# Mutating a nanobody against a Desulfovibrio baseplate plug protein

The target was a phage baseplate plug family protein from Desulfovibrio, possibly a single domain of it. Its site combined a helix near the C-terminus with neighbouring strands and loops. Every structure here was modelled, and every gain, loss or lack of change was calculated rather than measured.

Target sequence: MLELPLEATVNQEFLVTLGEQDCTVALYQRGAGMYLDLRVGGVTVCQGAICQPGIGIIQAATDTFEGQLYMLDERSRPDQQQAPQWTGLGTRWRLYWLTPEEVDEVETANFEAALNG

Starting nanobody: EVQLVESGGGLVQAGDSLRLSCTASGRSFSNDIMAWFRQAPGKEREFVSVIYLRSGRTDYADSVRGRFSISADSAKNTVYLQMNSLKPEDTAVYYCAVGPLFANGPVTDPRSYLHWGQGTQVTVSS

Predicted starting complex, target first:
């Protein structure tokens, strides 16, 4: 699980290596919504994907990007999860990349916690 | 904009079957959790069933286990609840919900869910 460092700014674009591929990530706020663009080696994977707390950002099935991106609200209680705001990027809201195996692990842990809770 | 729309509710007699649908629009949720909850008048919303859309894993409240079955059709962005052997105690407004895989709470807690449908009424008469 890799954290992508963010600045608290309305718009940002940066290069990052995720797995074996060089990625370009753009993250920008338009009104109340926070959106992400992803390119892998110059090929567009998504544009304008809305970032919602704890929900996978990349929703299209694709062979061009491995894993998943998550924006997590690190401060809020379960009943108070809030959409990302640029002023809290890198502190309250953090962006993570998970490998497919890590997504499977998170799902398994969630499922097992439900069985034991 | 994410929207969840339930359908398929109605008035049936005890022992009957009914199939509820929940269609998502605005985005798909292929790596997330979808669940059904229900709320009878004067009571709190209670967990009915959950499906983990990535793996297809499912779970159920004890009160419906063996009678209800949750499934998904990812091509239609739709989750179903097949309700068999209905009882008057199953009478409620049924809600579908989408929750994050990184929930900070149990899947049985309504507060773990970000998006909710408007609900569909199911009434089971004796």
């Amino acid at each position: 699980m890799l954290e992508l460092p963010l600045e608290a700014t309305v718009n940002q674009e940066f290069l990052v290596t995720l797995g074996e591929q060089d990625c370009t990530v753009a993250l920008y706020q338009r009104g109340a919504g926070m959106y992400l663009d992803l390119r892998v080696g110059g090929v567009t994977v998504c544009q304008g994907a809305i970032c919602q707390p704890g929900i996978g950002i990349i929703q299209a099935a694709t062979d061009t990007f491995e894993g998943q991106l998550y924006m997590l609200d690190e401060r809020s209680r379960p009943d108070q999860q809030q959409a990302p705001q640029w002023t809290g990027l890198g502190t309250r809201w953090r962006l993570y990349w998970l490998t497919p195996e890590e997504v499977d692990e998170v799902e398994t842990a969630n499922f097992e916690a439900a069985l034991n809770g | 904009e994410v929207q969840l729309v339930e359908s398929g509710g109605g008035l049936v007699q005890a022992g009957d079957s009914l199939r509820l649908s929940c269609t998502a629009s605005g985005r798909s949720f292929s790596n997330d959790i979808m669940a059904w909850f229900r709320q009878a008048p004067g009571k709190e919303r209670e967990f009915v069933s959950v499906i983990y859309l990535r793996s297809g894993r499912t779970d159920y409240a004890d009160s419906v286990r063996g009678r209800f079955s949750i499934s998904a059709d990812s091509a239609k962005n739709t989750v179903y609840l097949q309700m068999n052997s209905l009882k008057p105690e199953d009478t409620a407004v049924y809600y579908c919900a989408v929750g994050p895989l990184f929930a900070n709470g149990p899947v049985t807690d309504p507060r773990s869910y970000l998006h909710w449908g408007q609900g569909t009424q199911v009434t089971v008469s004796s």

Residues are numbered sequentially along each chain, without an antibody numbering scheme. In the starting model, the binder's CDR2 lay along the target helix around Glu107 and Phe111, CDR1 met the target loop from Gln52 to Gln59, and CDR3 reached across helix, loops and strands. Each mutant was made from, and compared with, the best design so far, called the incumbent.

## 1. Y52F/S55T

The CDR2 mutant Y52F/S55T was predicted to bind far more weakly. Binder Tyr52 had rested against target Glu107, Asn110 and Phe111 and hydrogen-bonded to Asn110, while binder Ser55 had hydrogen-bonded to Glu107. Phenylalanine lacks the tyrosine hydroxyl and threonine adds a methyl group, but the mutant could not be placed reliably, so the cause stayed unclear.

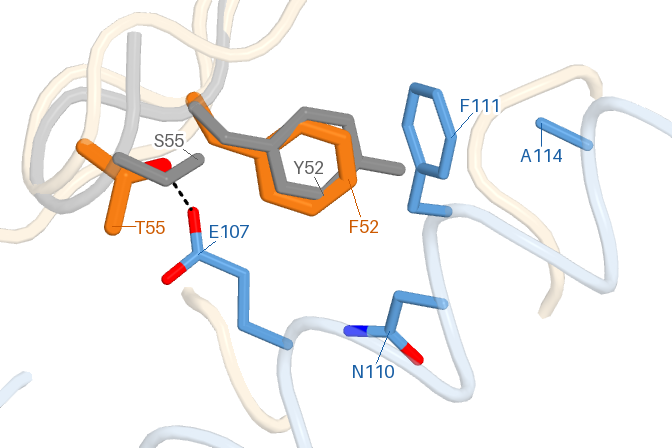
Y52F/S55T near target Glu107, Asn110 and Phe111, with old side chains gray, new ones orange and target residues blue. Each close-up shows one of several predicted models, with close polar atoms joined by dashes; only those that persist from model to model count as bonds in the text.

## 2. Y52F/G105N

Y52F/G105N came out far behind in the prediction. Binder Phe52 still lay against target Asn110 and Phe111, but lost the hydrogen bond and the contact with Glu107. In CDR3, Asn105 only grazed target Pro78, as glycine had. Either mutation could have been responsible.

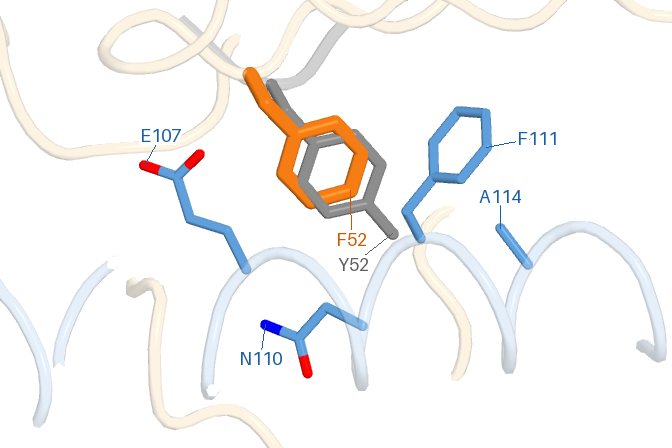
Y52F beside target Glu107, Asn110 and Phe111.

## 3. R27I/Y52E

R27I/Y52E was expected to reduce affinity sharply, and it yielded no dependable model of the complex. In CDR1, isoleucine could not reproduce the hydrogen bonds from Arg27 to target Gln52 and the Gly56 backbone. Glutamate at binder position 52 replaced an aromatic ring with a negative charge, plausibly repelled by target Glu107.

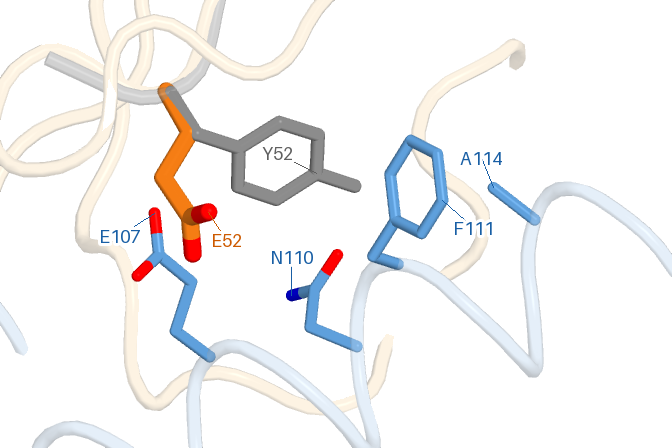
Y52E laid onto the earlier pose, near target Glu107, Asn110 and Phe111.

## 4. M34V/P100G

M34V/P100G was predicted to bind more tightly and became the incumbent. Binder position 34, in CDR1, had no stable target contact with either side chain. In CDR3, Pro100 had pressed against target Gly54, whereas glycine only brushed Gly54 and Ile55.

Elsewhere, binder Arg57 gained a salt bridge to target Glu107, and binder Leu114 and His115 settled against target Pro53 and Gln52. Binder Phe29 and Asp32 each lost a contact with that same target loop. A more flexible CDR3 may have allowed this adjustment, though neither mutation was tested alone.

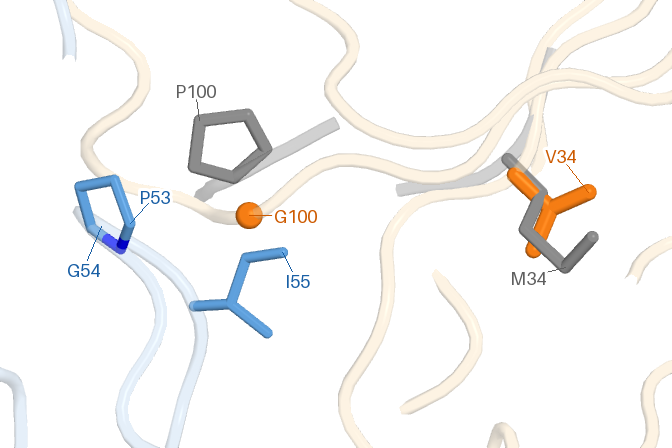
P100G and M34V, with target Pro53, Gly54 and Ile55.

## 5. N31F/Y52F

N31F/Y52F was expected to hurt binding. In CDR1, Asn31 had hydrogen-bonded to the backbone of target Ile58, and phenylalanine traded that for nonpolar contact with Ile55. Binder Phe52 kept only target Glu107. The pose shifted and binder Arg27 lost its hold on target Gln52 and Gln59, suggesting that the replaced polar groups had helped position the nanobody.

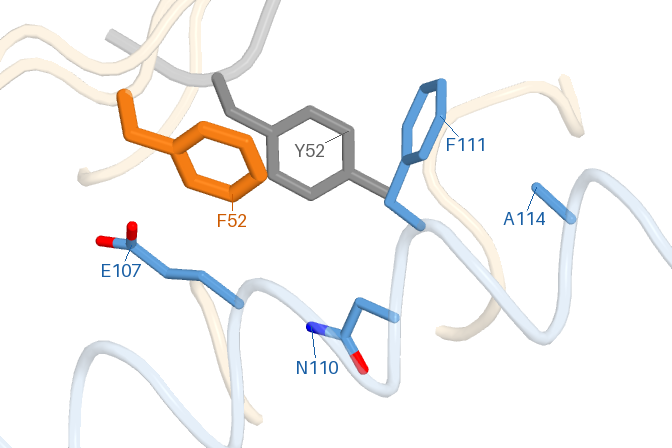
Y52F with target Glu107, Asn110 and Phe111.

## 6. F102D/R111M

Predicted binding was much weaker for the CDR3 mutant F102D/R111M, which found no convincing pose. Binder Phe102 had nestled among target Gly54, Tyr70, Leu72, Leu98 and Val106, a largely hydrophobic patch where a charged aspartate would probably be costly to bury. Methionine also removed the salt bridge from binder Arg111 to target Asp79, along with a potentially repulsive approach to target Arg77.

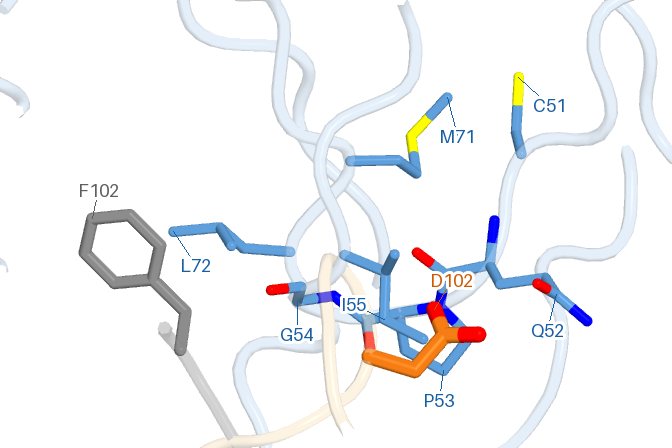
F102D laid onto the earlier pose, near target Gly54, Ile55 and Leu72.

## 7. S30G/L114H

S30G/L114H came out behind in the prediction. Glycine in CDR1 gave up the hydrogen bond from Ser30 to the backbone of target Gln59. In CDR3, Leu114 had covered target Pro53 and Ile55, but the more polar histidine retained only Ile55. Either loss could explain the decline.

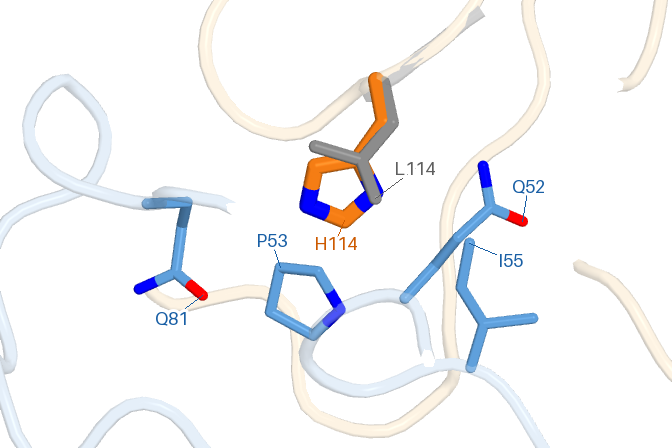
L114H near target Gln52, Pro53 and Ile55.

## 8. Y52F

On its own, Y52F was predicted to bind more weakly. The binder's ring kept its contacts with target Glu107, Asn110 and Phe111, but the hydrogen bond to Asn110 disappeared. The hydroxyl therefore seemed useful in this background, although a few CDR3 contacts changed too.

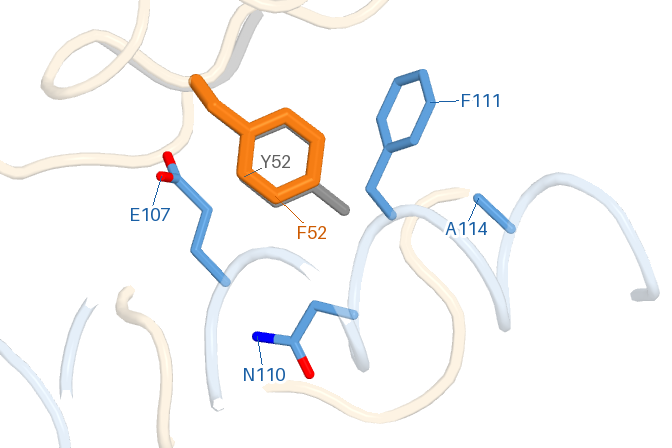
Y52F among target Glu107, Asn110, Phe111 and Ala114.

## 9. S30D/R57E

S30D/R57E was expected to hurt considerably, and no trustworthy pose emerged. In CDR2, Arg57 had formed a salt bridge with target Glu107, hydrogen-bonded to Thr108 and leaned on Phe111. Reversing its charge probably turned attraction to the acidic helix into repulsion. Aspartate at binder position 30 was also a poor substitute in principle for serine, since it cannot normally donate a hydrogen bond.

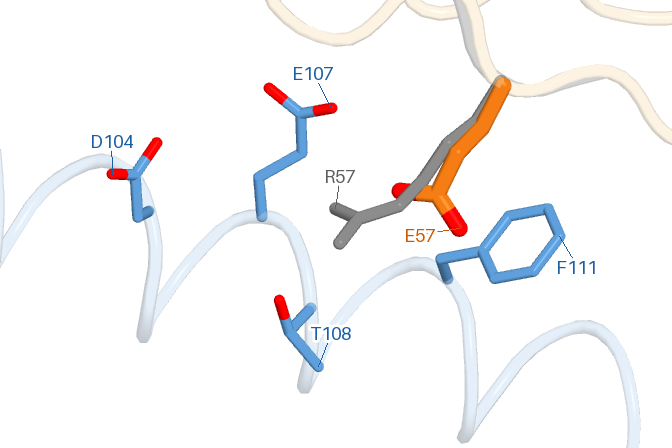
R57E laid onto the earlier pose, near target Asp104, Glu107, Thr108 and Phe111.

## 10. D59T

D59T came out ahead in the prediction and was carried forward. This CDR2 position only skimmed target Phe111, Ala114 and Leu115, before and after, and the sole new contact was between binder Arg54 and target Asp104. The contacts hardly explained the gain. A neutral side chain may simply have suited the nonpolar end of an acidic helix better.

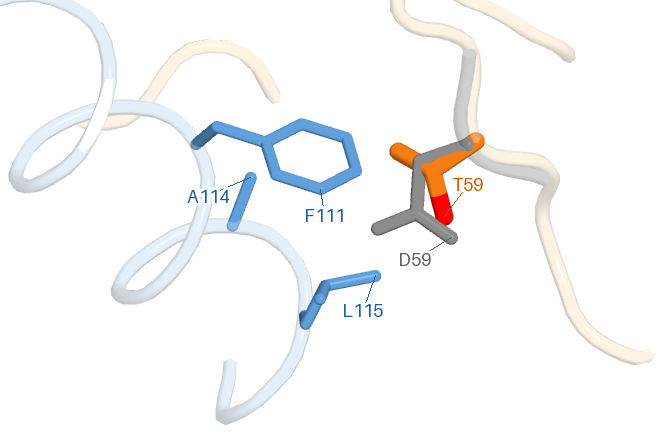
D59T near target Phe111, Ala114 and Leu115.

## 11. Y52G/G99K

A large drop in affinity was predicted for Y52G/G99K. Without a side chain, binder position 52 scarcely reached target Glu107 and Phe111. Lys99 in CDR3 hydrogen-bonded to target Asn110, and binder Ile33 and Val50 picked up contact with Phe111, but these apparently could not replace the ring. Binder Arg54 also lost its salt bridge to Glu107.

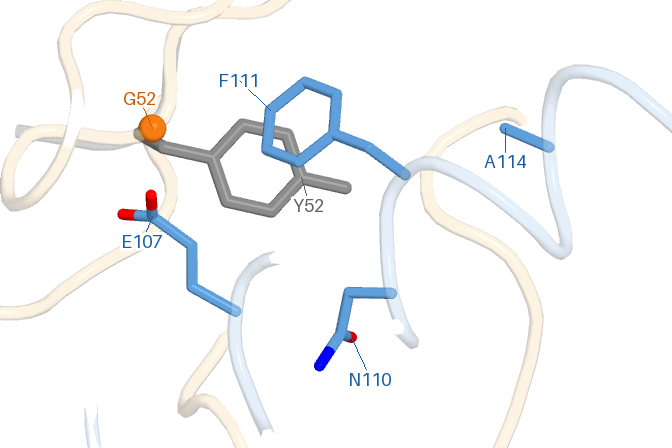
Y52G with target Glu107, Asn110 and Phe111.

## 12. G99I/F102V

The CDR3 mutant G99I/F102V was expected to reduce affinity. Binder Ile99, like glycine, made only glancing contact with target Ile55. Binder Val102 preserved the backbone hydrogen bond to target Gly54 and still met Tyr70 and Leu72, but no longer reached Leu98 or Val106. Valine was probably too small for the patch.

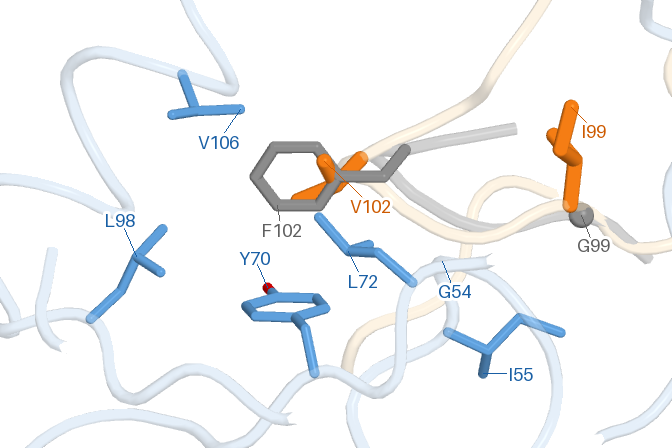
F102V and G99I, with target Ile55, Tyr70, Leu72, Leu98 and Val106.

## 13. R54Q/V107I

R54Q/V107I fell far behind in the prediction. In CDR2, Arg54 had lain along target Val103 and formed salt bridges with both Asp104 and Glu107. Neutral glutamine kept only the Val103 contact. Ile107 in CDR3 made firmer contact with target Ala114, which left the missing salt bridges as the likelier cause.

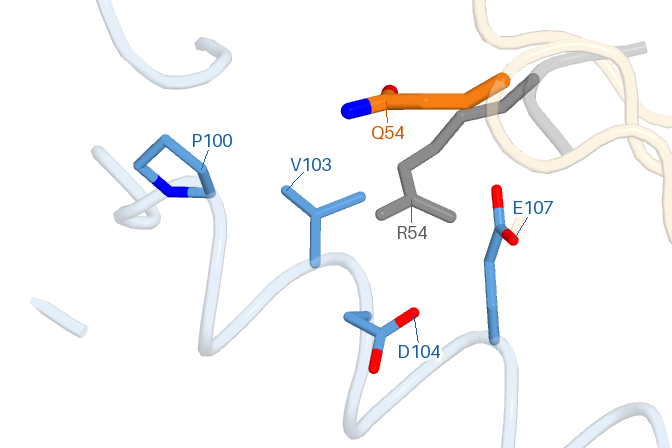
R54Q beside target Val103, Asp104 and Glu107.

## 14. R54F/N104F

R54F/N104F was predicted to bind much more weakly. Binder Phe54 spread across target Pro100, Val103, Asp104 and Glu107, but a ring could not pair with the two carboxylates. In CDR3, Phe104 met target Ile55 and Gln81, where asparagine had met Pro78. Added nonpolar contact apparently did not compensate for the lost charge pairing.

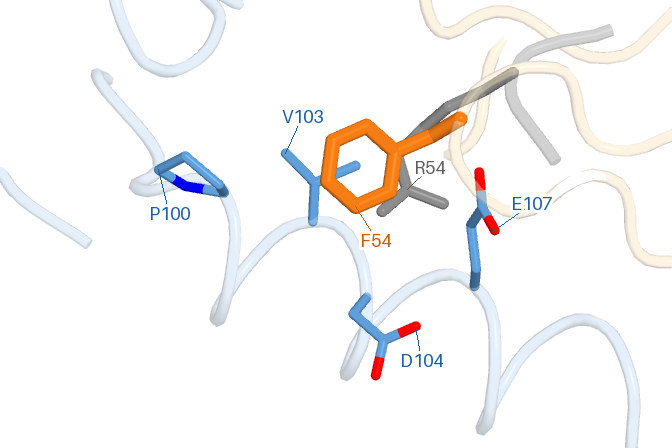
R54F with target Pro100, Val103, Asp104 and Glu107.

## 15. L101F/N104L

The CDR3 mutant L101F/N104L was expected to hurt severely. Binder Leu101 had fitted against target Val106, Glu107 and Asn110 while its backbone hydrogen-bonded to Gly54. Phenylalanine lost all of this and merely grazed target Val103, and binder position 104 moved from target Pro78 to Gly54. The loop seemed displaced, perhaps because the ring was too bulky.

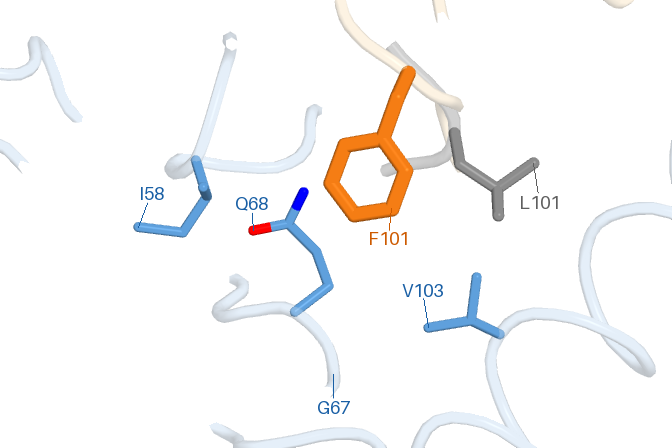
L101F with the old binder laid onto the new pose, near target Ile58, Gln68 and Val103.

## 16. I33Y/R54K

I33Y/R54K came out far behind in the prediction. Tyr33 in CDR1 gained a hydrogen bond to target Asn110 and contact with Phe111, while binder Tyr52 lost its own bond to Asn110. Binder Lys54 kept a positive charge yet made no lasting target contact. Arginine's longer reach and forked tip may have been needed to span both acids, though Tyr33 could also have disturbed the site.

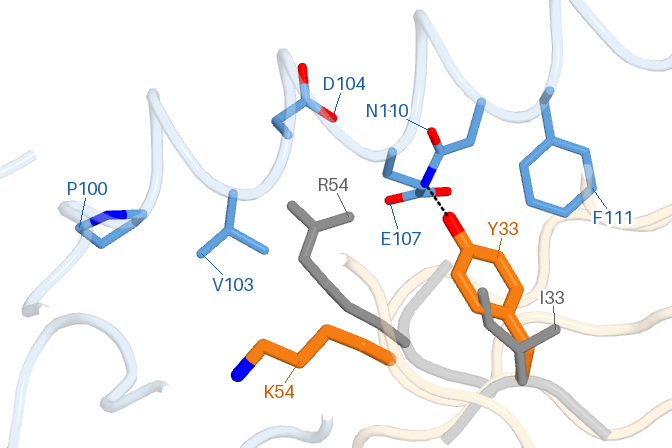
R54K and I33Y, with target Asp104, Glu107, Asn110 and Phe111.

## 17. Y52F/S55T

Applied to the incumbent carrying M34V/D59T/P100G, Y52F/S55T was predicted to bind more tightly and was kept. Binder Phe52 lost the hydrogen bond to target Asn110 but held all three contacts of the ring. Binder Thr55 preserved serine's hydrogen bond to target Glu107 and added close contact with it, possibly offsetting the missing hydroxyl. The same pair had fared very badly in the starting design, so its predicted effect evidently depended on the background.

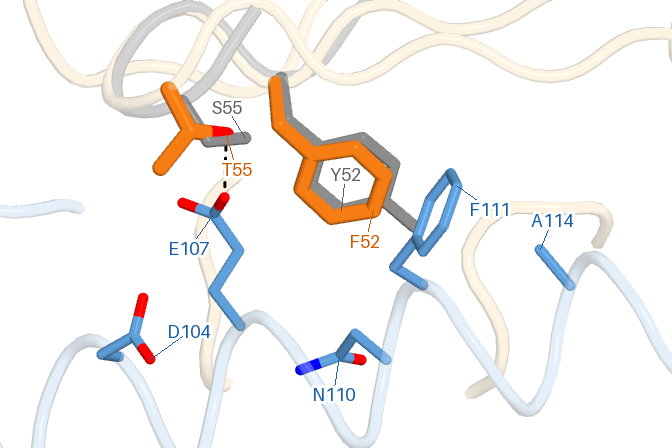
Y52F/S55T near target Asp104, Glu107, Asn110 and Phe111.

## The resulting design and what the predictions favored

The best design carried M34V/Y52F/S55T/D59T/P100G. It had a confidently modelled interface and was predicted to bind far more tightly than the starting nanobody.

Final nanobody: EVQLVESGGGLVQAGDSLRLSCTASGRSFSNDIVAWFRQAPGKEREFVSVIFLRTGRTTYADSVRGRFSISADSAKNTVYLQMNSLKPEDTAVYYCAVGGLFANGPVTDPRSYLHWGQGTQVTVSS

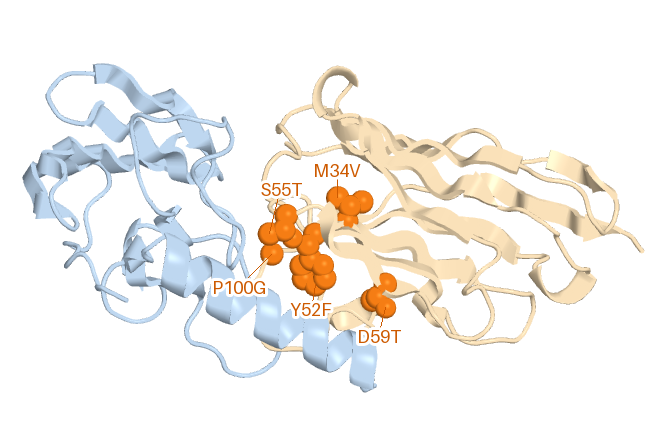
The final complex, with the target pale blue, the binder pale orange and side chains that differ from the start shown as orange spheres.

Most mutations were tested in pairs, so these preferences are largely inferences. Along the target helix, the predictions favored arginines at binder positions 54 and 57, facing Asp104 and Glu107, and a small hydroxyl-bearing residue at 55. Binder position 52 called for an aromatic ring against target Asn110 and Phe111. Tyrosine beat phenylalanine in the one direct comparison, and phenylalanine came out ahead only alongside Thr55 in the later background. Neutral threonine was preferred to aspartate at binder position 59.

In CDR3, the models favored Leu101 against the helix and a large hydrophobic Phe102 against target Tyr70, Leu72, Leu98 and Val106, with both backbones bonded to target Gly54. Binder Leu114 covered target Pro53 and Ile55, and Gly100 was favored together with Val34. In CDR1, polar Arg27, Ser30 and Asn31 held the backbone of the target loop from Gly56 to Gln59.

The predictions argued against acidic residues facing the helix, replacing binder Arg54 even with lysine, removing the ring at 52, enlarging Leu101, and shrinking or charging Phe102.